Scientist: The target is an MbtH domain protein from bacteria, a family known as partners of the enzymes that build nonribosomal peptides. The sequence here may be only one domain of it.
Target sequence: MDQLITQLLTGNHPVLFEPRTEDINEIKERLNQGFVFIKFTETQGGTELGVNVDGQLTRLNEGNFETNQGAIQVVGTCELNFQKVRCIADIDLSTRQGIGRIELLQEL
The binder is a minibinder of 72 residues.
Starting sequence: SNDPILRTLRRILKIIRAKMKIVRRKMAIAKKSGDAAELAILKAIYVNLEREEWEAQQKILYRIMQLEREAQ

Predicted complex (target, then binder):
Amino acid sequence: MDQLITQLLTGNHPVLFEPRTEDINEIKERLNQGFVFIKFTETQGGTELGVNVDGQLTRLNEGNFETNQGAIQVVGTCELNFQKVRCIADIDLSTRQGIGRIELLQEL
Amino acid sequence: SNDPILRTLRRILKIIRAKMKIVRRKMAIAKKSGDAAELAILKAIYVNLEREEWEAQQKILYRIMQLEREAQ
């Protein structure tokens, strides 16, 4: 019944990928280390999530981290207001912006 | 804030943040001196500290919610 979770479960929402760094090479390193931040920007003040990256579901090969071009899909798990959720985000590397959504995980 | 669990969690968070501050300073020194190997090590340490900070924050929020429910 969390209002924020209900809002983010409905459809796709704008996100900003890894807002704590400006360096694209550091972003690739963090993705490989398995932990990144994704911020849902449409909520009041924004909602930044610490996402534990799922290396098997995440797709990085369509992004070019040398040219800062292309799109990636980050899939991982995080906690949002005491609920464990899956976060799926499609990110444009050149802008660090994208579209993300939340899915409930069963049994936390 | 008389809850001993919450007090402990907040102390843990403060310690994590103190470590993060130290690592940021070391990264700045390594970057200025051009020590790429040390910088890479420190960046990995810092990412792990960011994970620890996030997890501690979630535990604090969860404890606050539990206390609010018990006060109903």
């Amino acid at each position: 019944m969390d209002q924020l979770i209900t809002q983010l479960l409905t459809g796709n929402h704008p996100v900003l990928f890894e807002p704590r760094t400006e360096d694209i090479n550091e972003i690739k390193e963090r993705l490989n280390q398995g932990f990144v931040f994704i911020k849902f920007t449409e909520t009041q003040g924004g909602t930044e999530l610490g996402v534990n990256v799922d290396g098997q579901l995440t797709r990085l090969n369509e992004g070019n981290f040398e040219t800062n071009q292309g799109a990636i899909q980050v899939v991982g798990t995080c906690e949002l207001n005491f609920q464990k959720v899956r976060c799926i985000a499609d990110i444009d590397l050149s802008t660090r912006q994208g579209i993300g959504r939340i899915e409930l995980l069963q049994e936390l | 804030s008389n809850d001993p669990i919450l007090r402990t969690l907040r102390r843990i968070l403060k310690i994590i943040r103190a470590k993060m501050k130290i690592v940021r300073r070391k990264m700045a020194i390594a970057k200025k001196s051009g020590d790429a190997a040390e910088l890479a090590i420190l960046k990995a340490i810092y990412v792990n500290l960011e994970r620890e900070e996030w997890e501690a924050q979630q535990k604090i929020l969860y404890r606050i919610m539990q206390l609010e429910r018990e006060a109903q």
How does the starting design sit on the target?

Colleague: Mostly through its second helix. Near one end of the contact, the binder's V47 rests on the target's R30. E50 forms salt bridges with the target's R20 and R30 and lies against F37, while E53 also pairs with R20. R51 covers F35 and hydrogen-bonds to N52. W54 is the broadest contact, spread over F35, E48, L49 and G50 on the target's strands. Further along, L61, Y62 and M65 gather around F82, in a target loop. All of this is computed: a model predicts both the structures and how well each interface holds, and nothing has been measured.

Scientist: The first candidate carries a single change, E50K. What is at stake there?

Colleague: E50 is the residue that pairs with R20 and R30 and touches F37. With lysine there, the candidate is expected to be a much weaker binder, so the parent sequence stays as it is. The model no longer places the binder reliably, which leaves no new contacts to read. The likely reason is charge: lysine puts a positive group where two target arginines already sit.

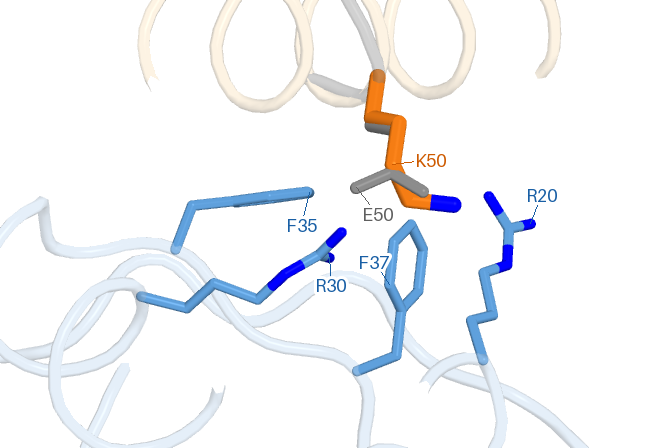
Close-up of E50K laid onto the earlier design's pose, near target residues R20, R30, F35 and F37; the old side chain is gray, the new one orange and the target blue. Dashes in these pictures mark polar contacts in a single prediction; the text goes by what most predictions agree on, which may be fewer bonds.

Scientist: Next, V47L+L61K, both on the second helix. One swaps a greasy residue for a larger one, the other for a charged one.

Colleague: In the parent sequence V47 lies on R30, and L61 lies on F82. This candidate is predicted to bind better, and both changes are carried forward. L47 now reaches F35 as well as R30, whereas K61 only grazes N81. Leucine's extra bulk probably helps it cover F35, but the two changes arrive together, so neither can claim the gain.

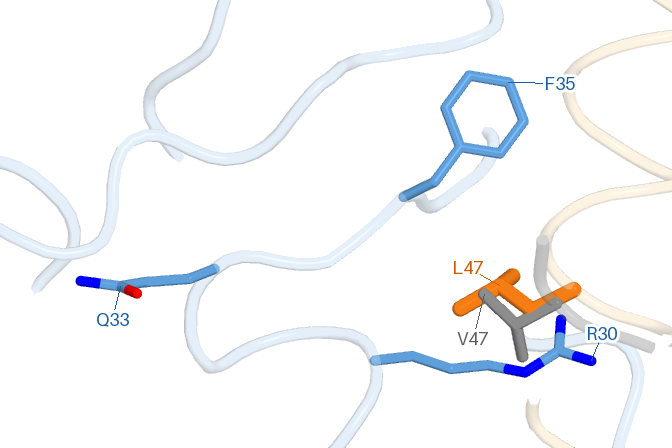
Close-up of V47L with target residues R30, Q33 and F35.

Scientist: Then K43R+Y46E. What do those two positions touch?

Colleague: K43 forms salt bridges with the target's D23 and E26 and also lies against E26. Y46 makes only slight contact with R30. Predicted binding is far weaker with the pair in place, and the parent sequence is kept. The binder's position becomes uncertain, so the contacts don't explain the loss. Arginine keeps lysine's positive charge, which makes Y46E the larger chemical departure, but this candidate can't separate them.

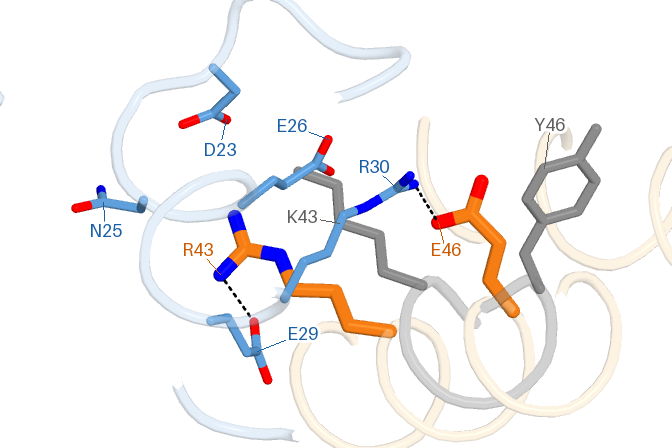
Close-up of K43R and Y46E with target residues D23, N25, E26, E29 and R30.

Scientist: The next candidate has three changes: M27R on the first helix, D35N in the loop between helices, and Y62E on the second helix.

Colleague: Neither M27 nor D35 has a steady contact with the target, and Y62 lies on F82. Together the three are predicted to boost binding, and they become part of the parent sequence. R27 now forms a salt bridge with E26, although it also sits near the like-charged R30, and K43 gives up its own bridge to E26. N35 still touches nothing. E62 stays on F82 and hydrogen-bonds to that residue's backbone, despite lying close to the like-charged E79. The new polar contacts may outweigh those two clashes of charge, but the credit is shared for now.

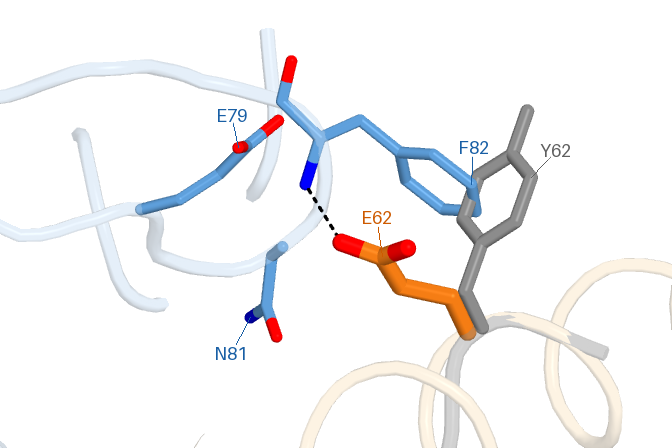
Close-up of Y62E with target residues E79, N81 and F82.

Scientist: What about R27I+L47Q? That removes a charge at one position and adds polarity at the other.

Colleague: R27 is bridging E26, and L47 is covering R30 and F35. The candidate is expected to be a much weaker binder, so neither change is kept. No dependable placement comes out of the model. Isoleucine can't pair with E26, and glutamine is a poorer match for F35 than leucine is; either could contribute.

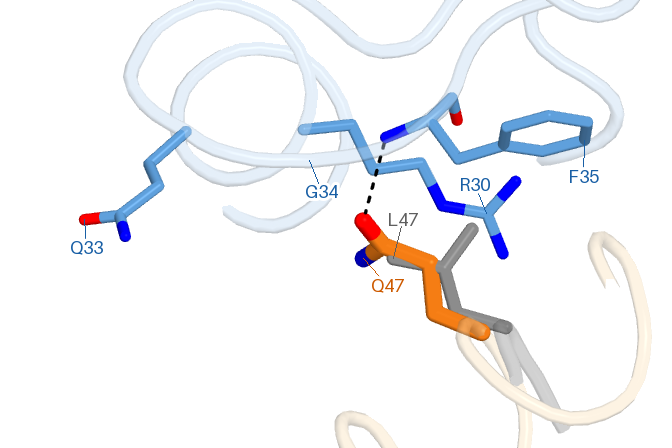
Close-up of L47Q with target residues R30, Q33, G34 and F35.

Scientist: Now L47F+E50D+K61M. The aspartate at least keeps its negative charge.

Colleague: It does, but it is shorter than the glutamate that bridges R20 and R30 and touches F37. L47 is still on R30 and F35, and K61 has no steady contact. This combination is predicted to diminish binding severely, and the parent sequence doesn't move. The new interface can't be read with any confidence. A shorter acid at 50 and a bulkier ring at 47 may both fit poorly, but nothing here tells them apart.

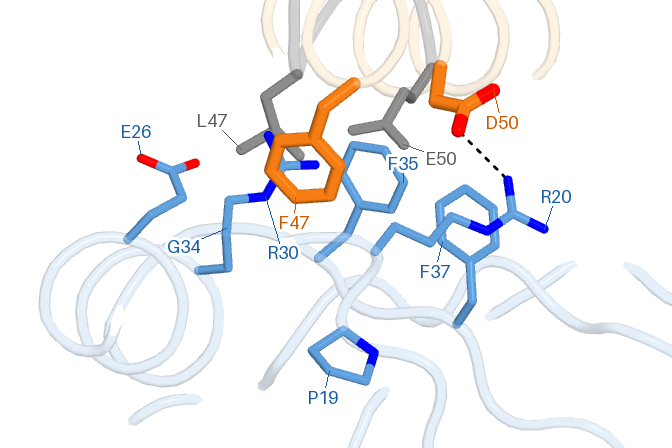
Close-up of E50D and L47F with target residues P19, R20, E26, R30, G34, F35 and F37.

Scientist: And E50R+K61E, which reverses the charge at both positions?

Colleague: E50 has the same job as before, holding R20 and R30 and resting on F37, and K61 still has no steady partner. Predicted binding is much weaker, so both changes are dropped. Again the model can't settle on a pose. Arginine at 50 would face two target arginines, the same problem of like charges suspected for E50K, though K61E may add to the damage.

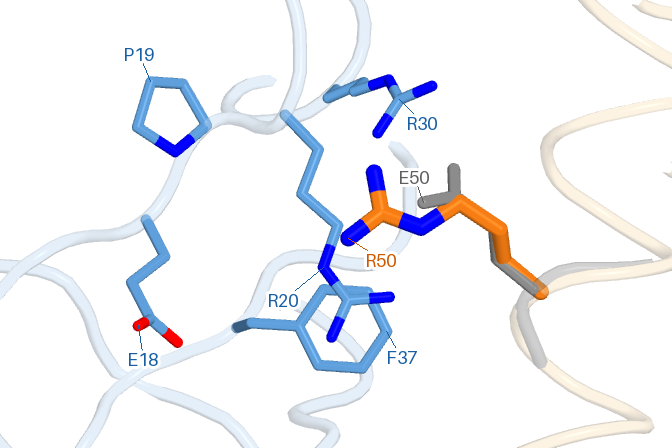
Close-up of E50R laid onto the earlier design's pose, with target residues E18, P19, R20, R30 and F37.

Scientist: Moving toward the end of the second helix, there is M65G+R69I.

Colleague: M65 lies on F82, and R69 brushes the same residue. The candidate is predicted to bind worse, a plain loss rather than a collapse, and the parent sequence stands. Neither G65 nor I69 keeps a steady contact with the target. Glycine has no side chain to lay against F82, which probably matters, although the pair isn't tested separately.

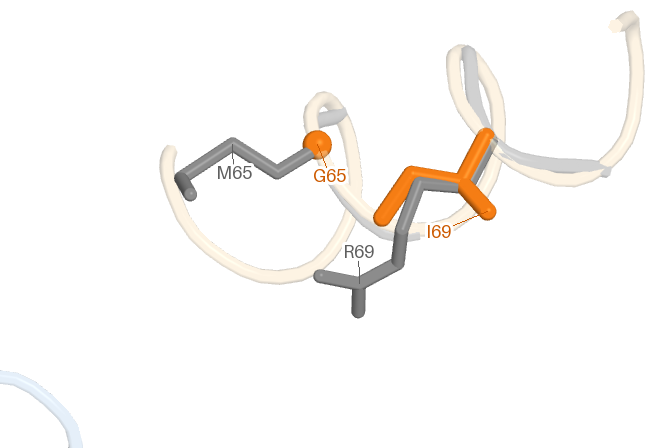
Close-up of M65G and R69I, with the old binder laid onto the new pose and no target residue close enough to be drawn.

Scientist: Here is another triple: L47T+W54Y+E62Y. Position 62 returns to the tyrosine it started with.

Colleague: L47 covers R30 and F35. W54 spans F35, F37, E48, L49 and G50. E62 lies on F82 and hydrogen-bonds to its backbone, with E79 close by. This candidate is expected to be a weaker binder, and none of it is adopted. T47 makes only light contact with E26, R30 and F35. Y54 keeps most of the tryptophan's surface but loses E48, and gains a hydrogen bond to the backbone of E79. Y62 rests on F82 without the hydrogen bond. Smaller side chains at 47 and 54 may cost some contact, but the three effects are mixed.

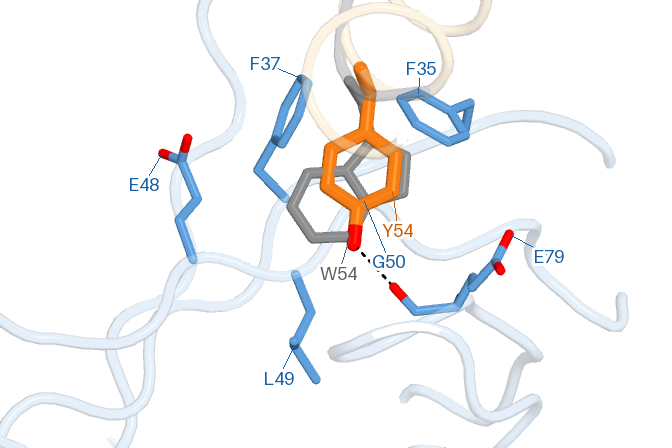
Close-up of W54Y with target residues F35, F37, E48, L49, G50 and E79.

Scientist: Then E62Y alone should help sort that out.

Colleague: It does. E62 has the same contacts as before: F82, its backbone, and the nearby E79. On its own, the change to tyrosine is predicted to diminish binding, so glutamate stays. Y62 still lies on F82, but the hydrogen bond is gone. Losing that bond is a reasonable explanation, and it suggests that Y62E contributed to the earlier gain.

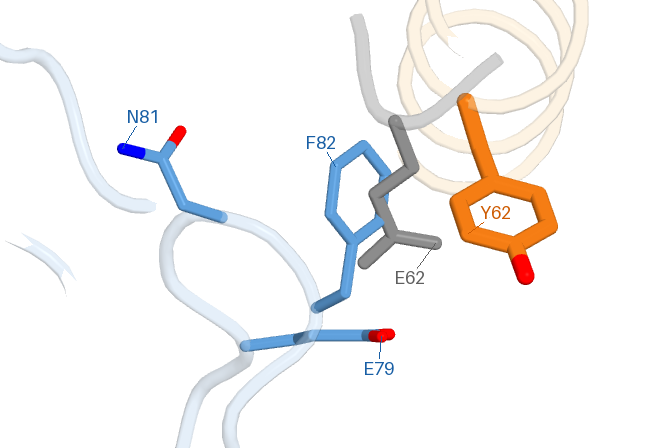
Close-up of E62Y with target residues E79, N81 and F82.

Scientist: What happens with W54M+Q58L?

Colleague: W54 is the broad contact over F35, F37, E48, L49 and G50, while Q58 makes slight contact with E79, L80 and N81. Predicted binding is far weaker, and the parent sequence is unchanged. The predicted pose is too uncertain to show what replaces those contacts. Methionine lacks tryptophan's wide aromatic surface, a likely part of the loss, but Q58L can't be excluded.

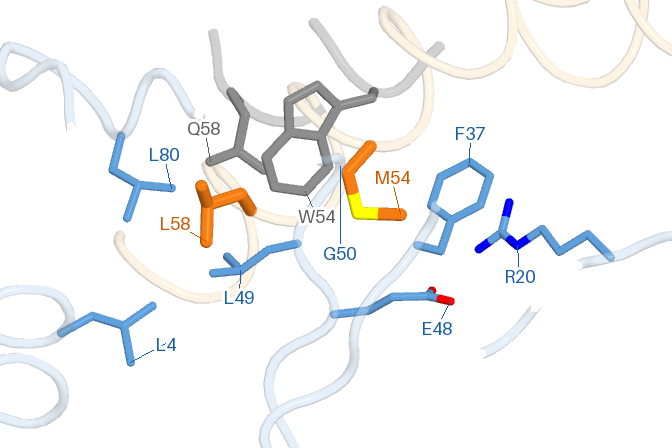
Close-up of W54M and Q58L with target residues L4, R20, F37, E48, L49, G50 and L80.

Scientist: K43R comes back, this time without Y46E.

Colleague: K43 now bridges D23 and lies against E26. Alone, the arginine is predicted to bind better, and it enters the parent sequence. R43 keeps the contacts with D23 and E26 and adds a salt bridge to E29. Arginine's larger charged group may help it serve two acids at once. The result also points to Y46E as the harmful half of the earlier pair, though the parent sequence was different then.

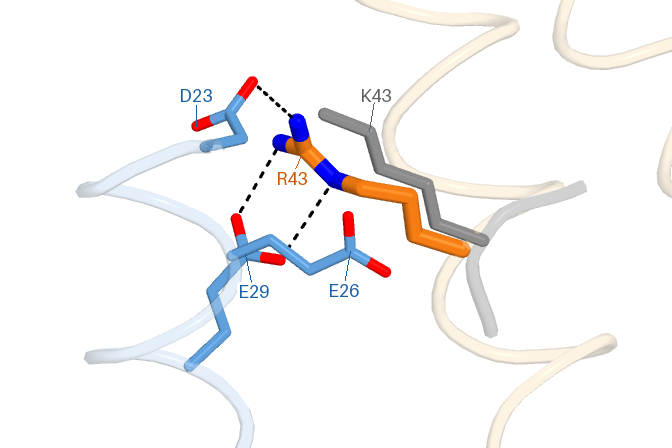
Close-up of K43R with target residues D23, E26 and E29.

Scientist: Now L47W+K61L, two larger or greasier choices.

Colleague: L47 is on R30 and F35, and K61 now has a hydrogen bond to N81. The candidate is expected to be a much weaker binder, so L47 and K61 remain. Its placement is unreliable, so there is no direct view of the cause. Tryptophan may be too large beside F35, and leucine's side chain can't hydrogen-bond to N81.

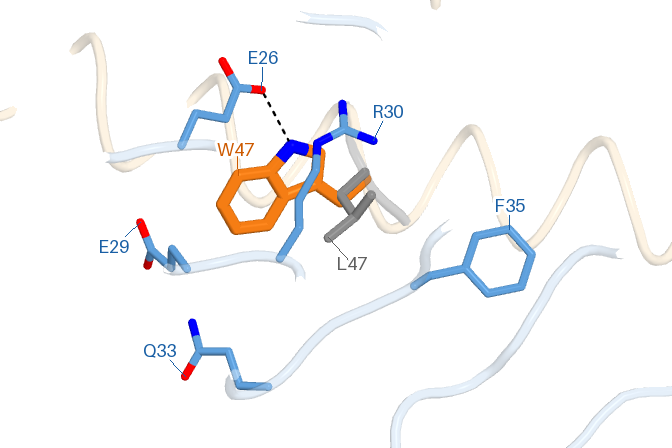
Close-up of L47W with target residues E26, E29, R30, Q33 and F35.

Scientist: And R43Y+E53Q, which takes away a charge at each position?

Colleague: R43 bridges D23 and E29 and lies against E26; E53 only skims R20. The two changes are predicted to diminish binding greatly, and the parent sequence holds. No trustworthy contacts emerge. Tyrosine has no positive charge to offer three nearby acids, which is the more obvious loss, but E53Q comes with it.

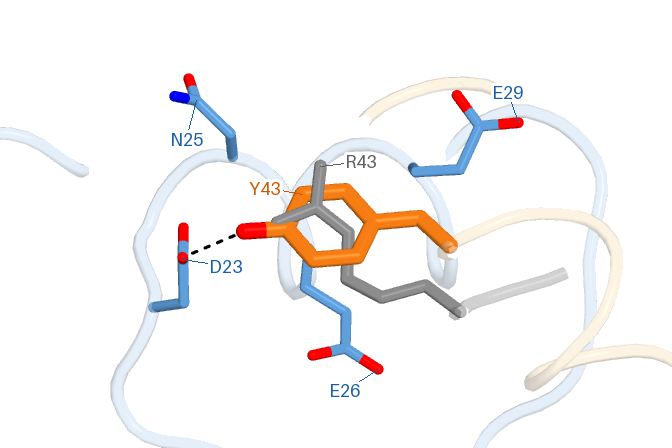
Close-up of R43Y with target residues D23, N25, E26 and E29.

Scientist: How about R43K+Q66R?

Colleague: R43 has its bridges to D23 and E29, and Q66 lies on F82. Predicted binding is much weaker, and both changes are set aside. K43 keeps D23 and E26 but not E29. R66 has no steady contact, and E62 loses its hydrogen bond at F82. R43K alone would simply restore the previous parent sequence, a plain step down, so Q66R probably accounts for much of the extra loss.

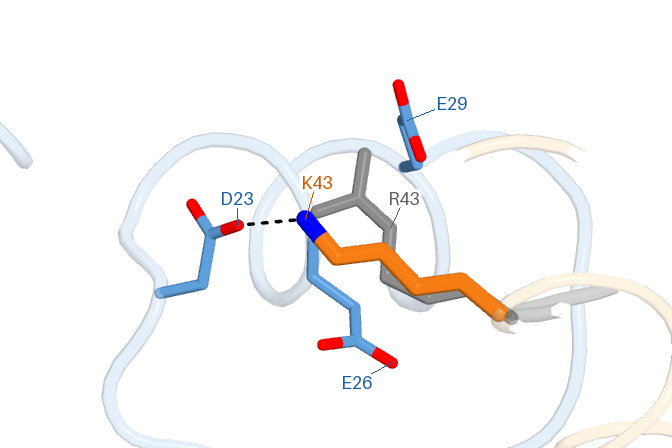
Close-up of R43K with target residues D23, E26 and E29.

Scientist: And R27M+R43K, with the lysine again but a different partner?

Colleague: R27 bridges E26 despite the nearby R30, and R43 still serves D23 and E29. This candidate is also predicted to bind much worse and is not carried forward. M27 touches nothing steadily, K43 bridges D23 and E26, and the hydrogen bond from E62 disappears. By the same comparison, losing the charge at 27 probably adds to the cost of R43K.

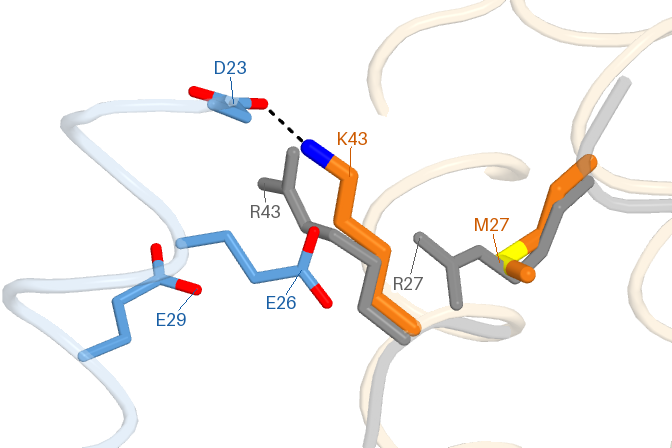
Close-up of R43K and R27M with target residues D23, E26 and E29.

Scientist: Next is K59R+R69M, near the far end of the second helix.

Colleague: K59 has no steady contact, and R69 just grazes F82. The pair is predicted to boost binding, and both changes are kept. R59 makes slight contact with E79, whose charge is opposite, while M69 touches nothing steadily. Contacts this small don't really explain the gain, and the two changes aren't separated.

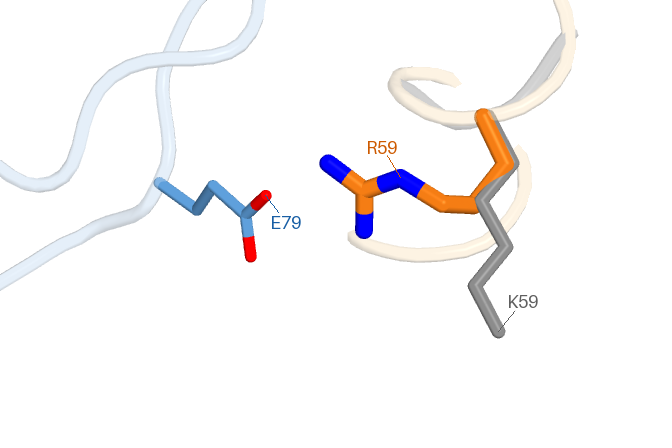
Close-up of K59R with target residue E79.

Scientist: So which sequence comes out best overall?

Colleague: That one, the last candidate. It is expected to be a far stronger binder than the starting design, and its interface is predicted with confidence.
Final sequence: SNDPILRTLRRILKIIRAKMKIVRRKRAIAKKSGNAAELAILRAIYLNLEREEWEAQQRIKERIMQLEMEAQ

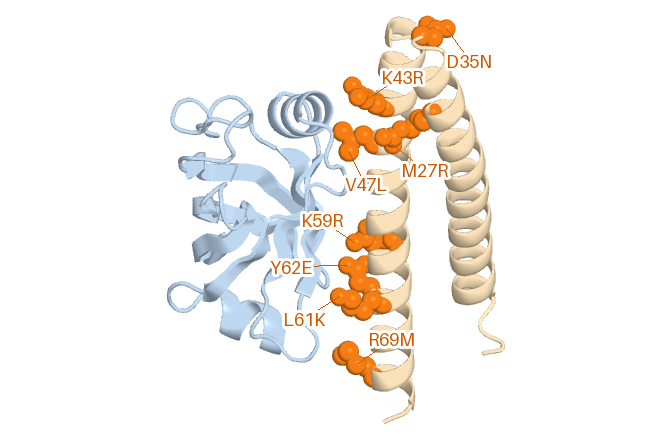
The whole final complex, with the target pale blue, the binder pale orange, and the side chains that differ from the start shown as orange spheres.

Scientist: What does this target want from a binder, then?

Colleague: The predictions favor a helix whose chemistry changes along its length. At 50 they favor glutamate, facing the target's R20 and R30: lysine alone is very costly, and arginine and aspartate fail in company. At 43 a positive charge suits D23, E26 and E29, with arginine ahead of lysine. R27 appears useful beside E26, since isoleucine and methionine both fare badly there, though never alone.

Between these charges, the target's F35 favors a mid-sized greasy residue. Leucine at 47 is the best choice seen; glutamine, threonine, phenylalanine and tryptophan all appear in weaker candidates, always with other changes. W54 should probably stay as the broad aromatic contact over the strands, since tyrosine and methionine come only in losing combinations. R51, on F35 and N52, is never varied.

Around F82, glutamate at 62 is predicted to beat tyrosine, a comparison made cleanly. M65 and Q66 both lie on F82, and replacing them with glycine or arginine looks unwise, with some doubt because each has a partner. The main things to avoid are positive charge at 50, loss of positive charge at 43 and, less certainly, a poor fit at 47. Whether any of these designs really binds remains unknown.